# Substitutions in a nanobody against a Bacteroidota tetratricopeptide repeat protein

The target is a tetratricopeptide repeat protein from Bacteroidota: MNTPPTRLQQLLAFYDADPNDAFTIYALATEYRAQEPEKAWGYYEKLLAEHPDYVGTYYHAGKLLEQFDKKNEAEKVYRTGLVVARKAGQQHAASELMQALNACLGLDYEDD

The starting nanobody is: QVQLQESGGGLVQAGGSLRLSCAVSGSWDLVYRMGWYRQAPGKQREFVASINSDGRAGYRDSVKGRFTISRDNAKNTVYLQMNSLKPEDTAVYYCNALVPNASNPDDFDFYWGQGTQVTVSS

Predicted structure:
Amino acid sequence: MNTPPTRLQQLLAFYDADPNDAFTIYALATEYRAQEPEKAWGYYEKLLAEHPDYVGTYYHAGKLLEQFDKKNEAEKVYRTGLVVARKAGQQHAASELMQALNACLGLDYEDD
Amino acid sequence: QVQLQESGGGLVQAGGSLRLSCAVSGSWDLVYRMGWYRQAPGKQREFVASINSDGRAGYRDSVKGRFTISRDNAKNTVYLQMNSLKPEDTAVYYCNALVPNASNPDDFDFYWGQGTQVTVSS
Repeated sequence: MNTPPTRLQQLLAFYDADPNDAFTIYALATEYRAQEPEKAWGYYEKLLAEHPDYVGTYYHAGKLLEQFDKKNEAEKVYRTGLVVARKAGQQHAASELMQALNACLGLDYEDD
Repeated sequence: QVQLQESGGGLVQAGGSLRLSCAVSGSWDLVYRMGWYRQAPGKQREFVASINSDGRAGYRDSVKGRFTISRDNAKNTVYLQMNSLKPEDTAVYYCNALVPNASNPDDFDFYWGQGTQVTVSS
């Protein structure tokens, strides 16, 4: 009928036309994150493999791995994200990743 | 915010060409990806083409090689050059913009124009 496409349908169309666009992959992961976390993980995994310099991936990928009870893998993702964020000069992202890493490891951040 | 205004539609014989324009008012620099969709009577609106801020384009398979999307950053305008038009290309064509939210990097918005009619006669 004459109903406009949903946000997800619009993103899927952009993705089908340009599957290597990092922002579109990230946006799809965001759309799936709350209700279909396994699908969201598939898009984060693609970002980690094909766009390792896309800083936004690491925090959310790490948090999702913790939801899957994969803390060792989450730790590795957070540590990699810290290196990438610092190399890109993104200090706010690096601070968020450091806090997430410390929380994942069970460390209180009182001494630093 | 952005507002989108399509133009350039009309009646054309099969095999002909048209160039659609989408003028963007407002925050052009925030637009990440522009696209064209179309809707034929009784059908759902479907993707046609997109172009990102770096100029990388993508197309629906049925228009590849016939349609070209481009952008002019000096005029805040995106174009759809439609060549070798067929009757099945008849539709209302809508311009669409994806704008990441500057205040919430996990969010984004889509904006739509009002549409422009393209009619291809046999």

The site is a largely helical surface near the target's N terminus, where hydrophobic L11, F14, F23 and A27 are flanked by basic R7 and acidic D18 and D21. The binder covers the hydrophobic patch with L98, F108 and F110 of CDR3, and meets the acids with R33 of CDR1 and R56 of CDR2. Its framework rests against target P4, P5, A13, F14 and A17.

Numbering is sequential along each chain, without an antibody scheme, and all substitutions are in the binder. Every structure and change in binding here is computed, not measured.

## R33Q and F108V

The design with R33Q and F108V comes out behind the start in the prediction. Glutamine trades the salt bridges to target D18 and D21 for hydrogen bonds to D21 and T24. Valine keeps the backbone hydrogen bond to target R7 but packs only against F23, where phenylalanine also covers R7, L11, A27 and E31. That lost coverage is a plausible cost.

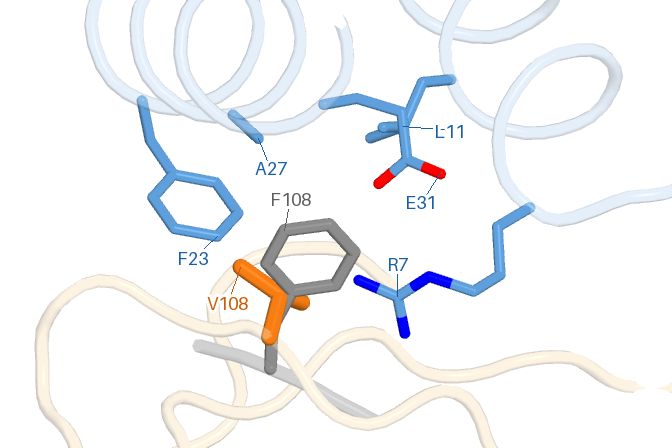
F108V beside target R7, L11, F23, A27 and E31, with the old side chain gray, the new one orange and target residues blue. Only one of the repeated predictions is pictured each time, with dashes for its possible hydrogen bonds; the discussion ignores those that don't recur across predictions.

## R33G and Y59D

R33G with Y59D leaves computed binding about level, so the start is kept. Glycine gives up the salt bridges to target D18 and D21 and only grazes F14, while Y59D in CDR2 removes a marginal contact with target A17. The salt bridges may matter less than they appear to.

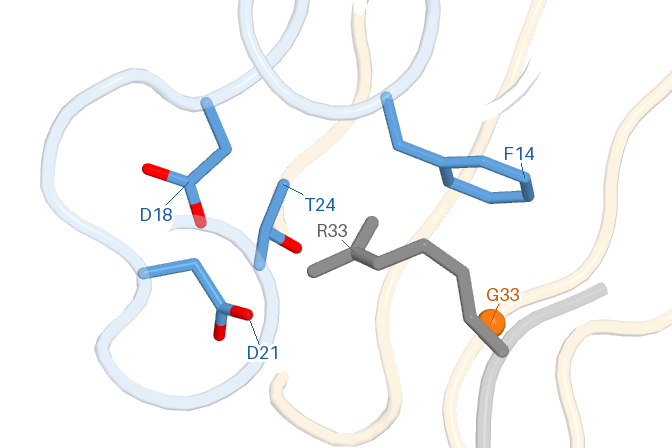
R33G with target F14, D18, D21 and T24.

## R33W, D106S and F110Y

Combining R33W, D106S and F110Y ranks far worse than the start, and the binder cannot be placed reliably. Originally, binder D106 pairs with its own chain's R33 and hydrogen bonds to target Y26 and H60, while binder F110 lies against target R7, Q10, L11 and F14. Disturbing all three may be too much.

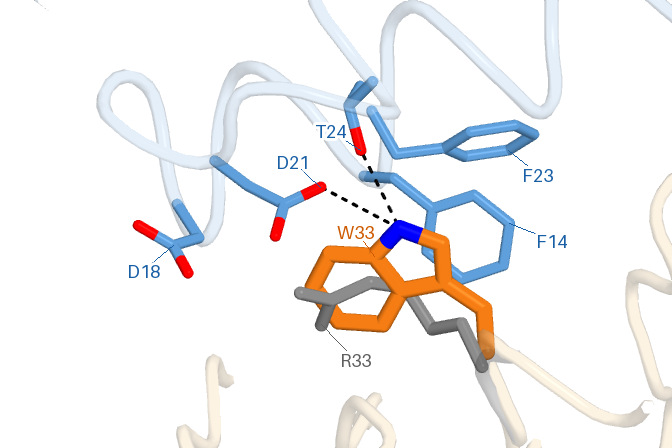
R33W near target F14, D18, D21 and F23.

## L98F and F108A

L98F plus F108A is expected to reduce affinity relative to the start. No dependable pose emerges, but alanine cannot span target L11, F23 and A27 as phenylalanine does. A new ring at binder position 98, where leucine contacts target F14 and F23, apparently fails to compensate.

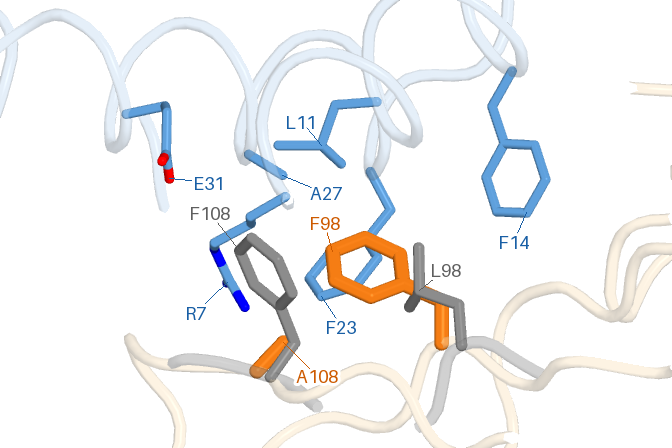
F108A and L98F with target R7, L11, F14, F23 and A27.

## D29S, N52I and L98Q

With D29S, N52I and L98Q, the ranking is essentially unchanged, and the start stays. Binder position 29 in CDR1 makes no lasting contact, and position 52 in CDR2 only brushes target D21, before and after. Glutamine 98 retains target F23 but loses F14, suggesting that leucine is dispensable here.

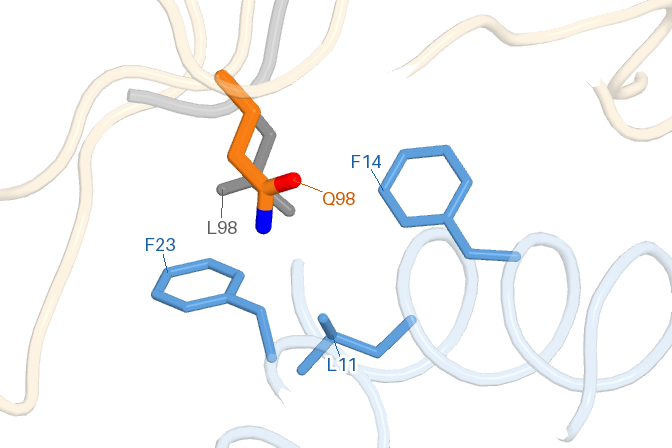
L98Q beside target L11, F14 and F23.

## G58R, P100M and P105L

Computed binding goes down from the start with G58R, P100M and P105L. The CDR2 arginine gains a hydrogen bond to the backbone of target A17 and packs against D18. In CDR3, methionine keeps proline's contact with target F23, while leucine loses a faint one with Y26. Elsewhere, binder R33 loses its salt bridge to target D18, and binder Y37 leaves target P5. These mixed changes give no clear cause.

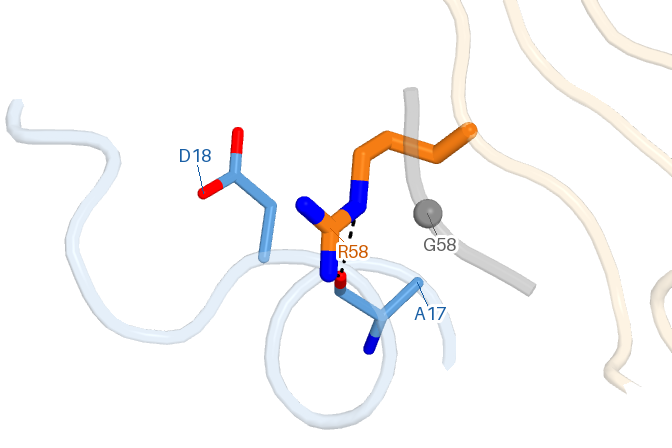
G58R with target A17 and D18.

## Y32M, R33Y and L98H

The Y32M, R33Y and L98H design falls far behind the start in the prediction, and its placement is uncertain. It removes the CDR1 tyrosine's hydrogen bond and the arginine's salt bridge to target D21, and replaces the leucine against F14 and F23. As with tryptophan, a bulky ring may fit poorly at binder position 33.

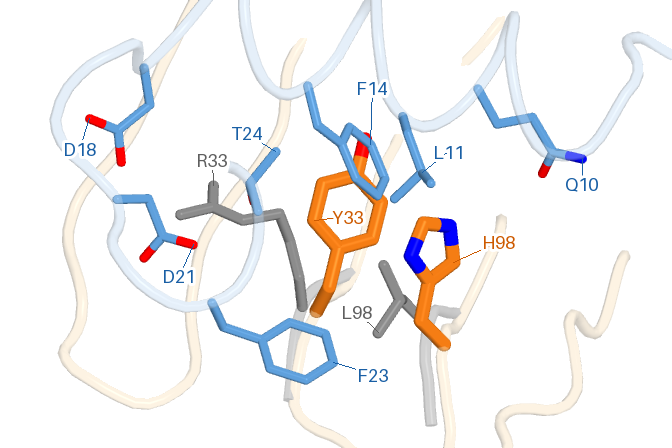
R33Y and L98H, laid onto the earlier design's pose, near target F14, D18, D21 and F23.

## F108S and F110H

F108S with F110H is expected to reduce affinity sharply from the start. The two phenylalanines together cover target L11, F14, F23 and A27, and without them no convincing complex is modelled. Smaller, polar side chains probably leave this greasy surface poorly buried.

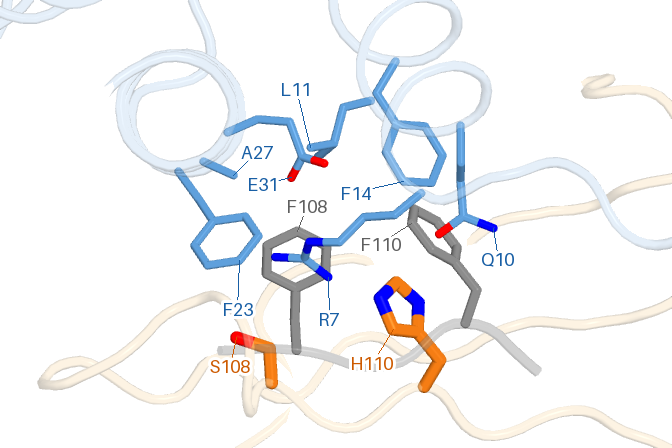
F108S and F110H with target R7, L11, F14, F23 and A27.

## S53N and S103T

S53N with S103T ranks better than the start and becomes the best design so far. Neither position, in CDR2 and CDR3 respectively, touches the target consistently before or after. Binder R33 gains packing against target D18, but the contacts do not really explain the result.

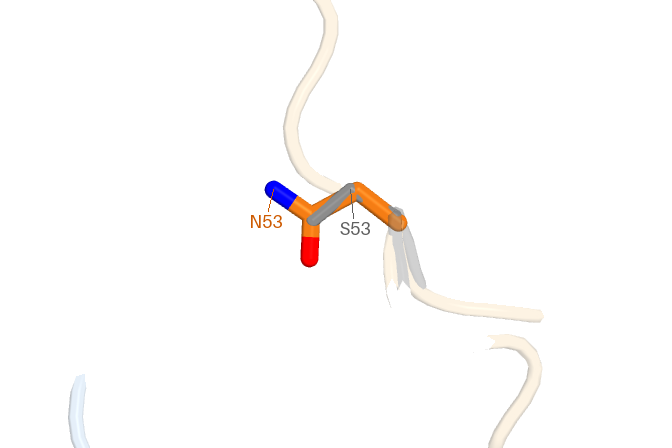
S53N, with no target residue near enough to draw.

## L98F, P100I and F108W

Adding L98F, P100I and F108W lowers computed binding from the best design so far. Phenylalanine 98 adds target L11, isoleucine stays on F23, and tryptophan gains T30 but leaves L11. Binder D106 also loses its internal salt bridge and its hydrogen bond to target H60. The extra bulk may shift CDR3 unfavorably.

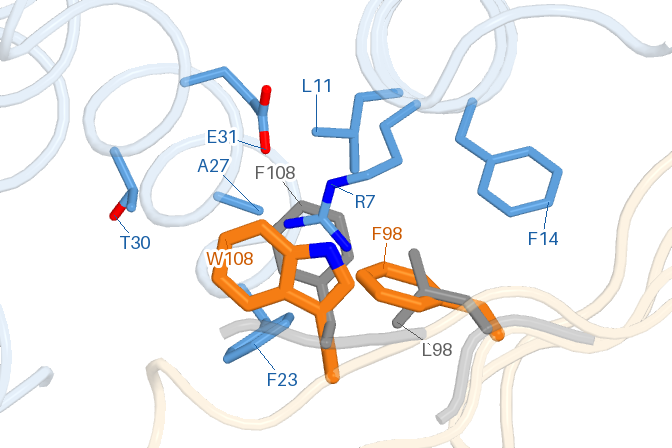
F108W and L98F with target L11, F14, F23, A27 and T30.

## S50L, N96H and F108Q

Together, S50L, N96H and F108Q rank far worse than the best design so far, with no trustworthy pose. Beforehand, the CDR2 serine touches target F14 and the CDR3 asparagine hydrogen bonds to target Q10. Putting an amide in place of the ring at binder position 108 is a likely liability, though it is not isolated.

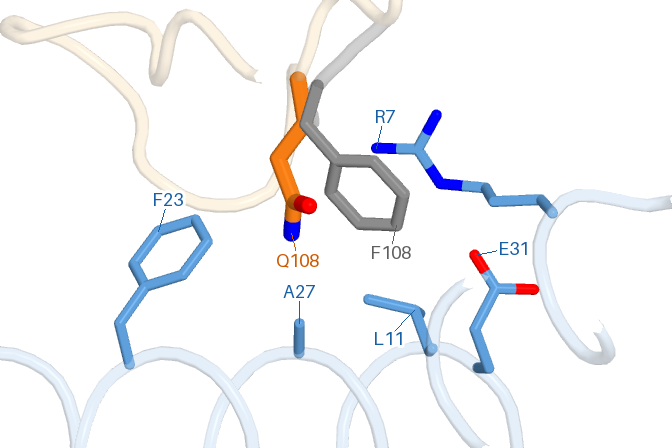
F108Q beside target R7, L11, F23, A27 and E31.

## F108Y and F110W

F108Y and F110W put the design far behind the best so far in the prediction. Tyrosine keeps most of phenylalanine's packing and hydrogen bonds to target E31, while tryptophan retains target Q10, L11 and F14 but loses R7. Such modest changes hardly explain so large a drop; perhaps these sites have little room for larger side chains.

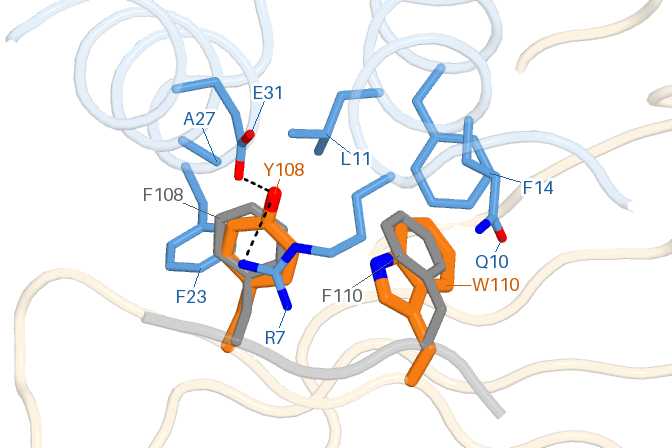
F108Y and F110W with target R7, Q10, L11, F14, F23 and E31.

## L98Q, P100R and D106Y

Computed binding goes up with L98Q, P100R and D106Y, and all three join the best design so far. Glutamine keeps contact with target F14 and F23, and arginine with F23. Tyrosine gives up aspartate's polar contacts to pack against target Y26, Y54 and G56 and hydrogen bond to the G56 backbone. A ring with a hydroxyl suits that mixture of aromatic surface and exposed backbone, although the gain belongs to the trio.

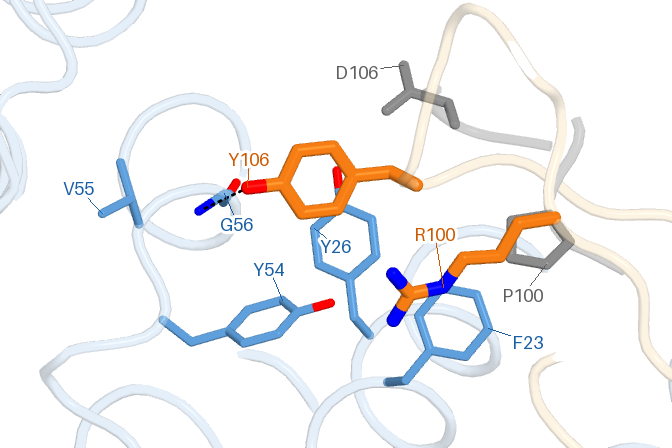
D106Y and P100R, with the old binder laid onto the new pose, near target F23, Y26, Y54 and G56.

## N52I, D54T and N96L

N52I, D54T and N96L are expected to enhance affinity further, and are carried forward. In CDR2, position 52 remains at the fringe of target D21, and binder position 54 has no stable contact either way. Leucine 96 exchanges a hydrogen bond to target Q10 for packing against F14. Burying that ring may outweigh the losses, which include binder R33's salt bridge to target D18 and binder S50's contact with target F14.

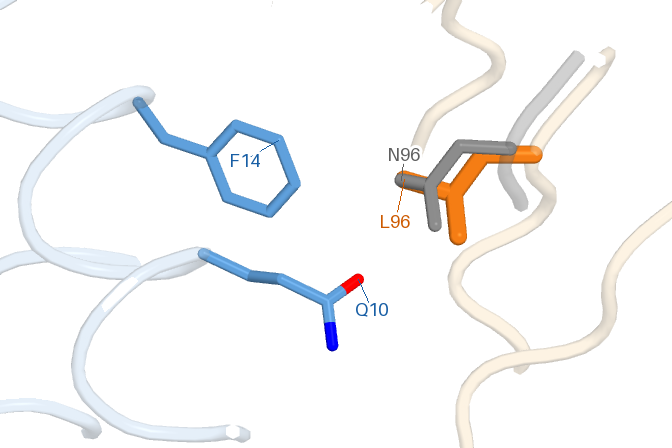
N96L with target Q10 and F14.

## G58Q, Y106R and F108E

With G58Q, Y106R and F108E, the design ranks far worse than the best so far, and its pose is unresolved. The original glycine merely skims target A17, whereas both CDR3 rings pack extensively. Charged replacements probably forfeit that packing, with glutamate especially ill suited to target L11 and F23.

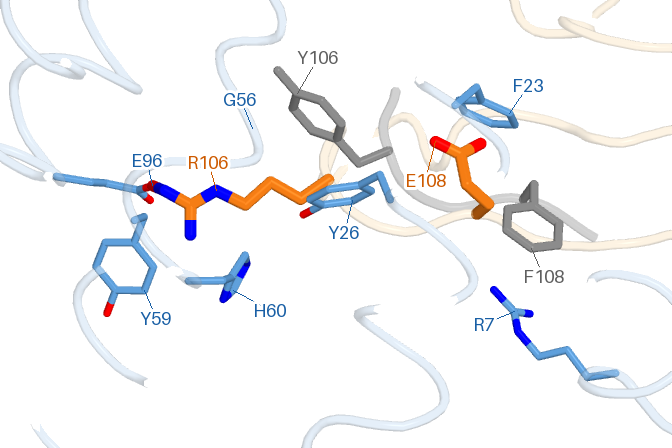
Y106R and F108E with target R7, F23, Y26, G56 and H60.

## R33K and Q98E

R33K with Q98E comes out behind the best design so far in the prediction. Lysine reproduces arginine's contacts with target F14, D21 and T24, and glutamate still meets F23, so the contacts offer no explanation. Holding a charge against that aromatic ring may be costly.

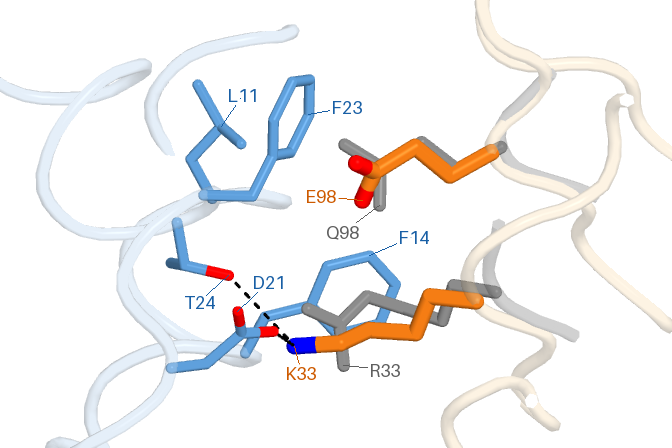
R33K and Q98E with target F14, D21, F23 and T24.

## The overall best design

The best design carries N52I, S53N, D54T, N96L, L98Q, P100R, S103T and D106Y. It ranks far better than the start, with a confidently predicted interface.

Its sequence is: QVQLQESGGGLVQAGGSLRLSCAVSGSWDLVYRMGWYRQAPGKQREFVASIINTGRAGYRDSVKGRFTISRDNAKNTVYLQMNSLKPEDTAVYYCLAQVRNATNPYDFDFYWGQGTQVTVSS

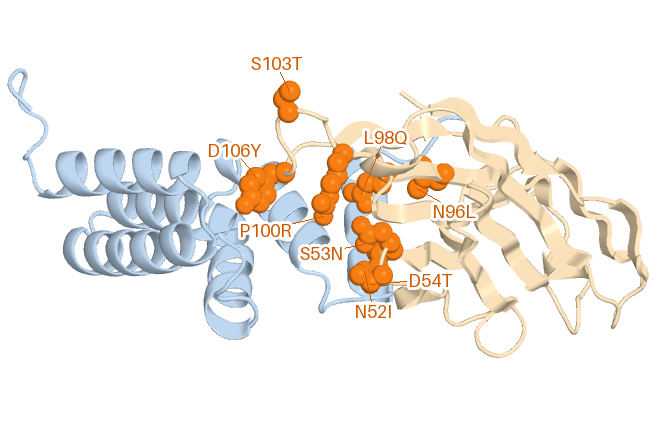
The final complex, with the target pale blue, the binder pale orange and side chains that differ from the start as orange spheres.

## What this target wants

The predictions favor phenylalanines at binder positions 108 and 110, covering target L11, F14, F23 and A27. Every design replacing either ranks worse, though none changes just one residue. They also favor tyrosine 106 against target Y26, Y54 and G56, and leucine 96 against target F14, each introduced with other substitutions.

Around this core, binder Y32, R33 and R56 engage the target's D18 and D21 edge, binder D107 pairs with target R7, and framework Y37, R45, F47 and W112 supply packing. Binder position 98 accepts leucine or glutamine, and position 33 tolerates glycine in one design.

The predictions argue against shrinking, enlarging or adding polarity to the two phenylalanines, against aromatic residues at position 33 and, more tentatively, against a ring or a negative charge at position 98.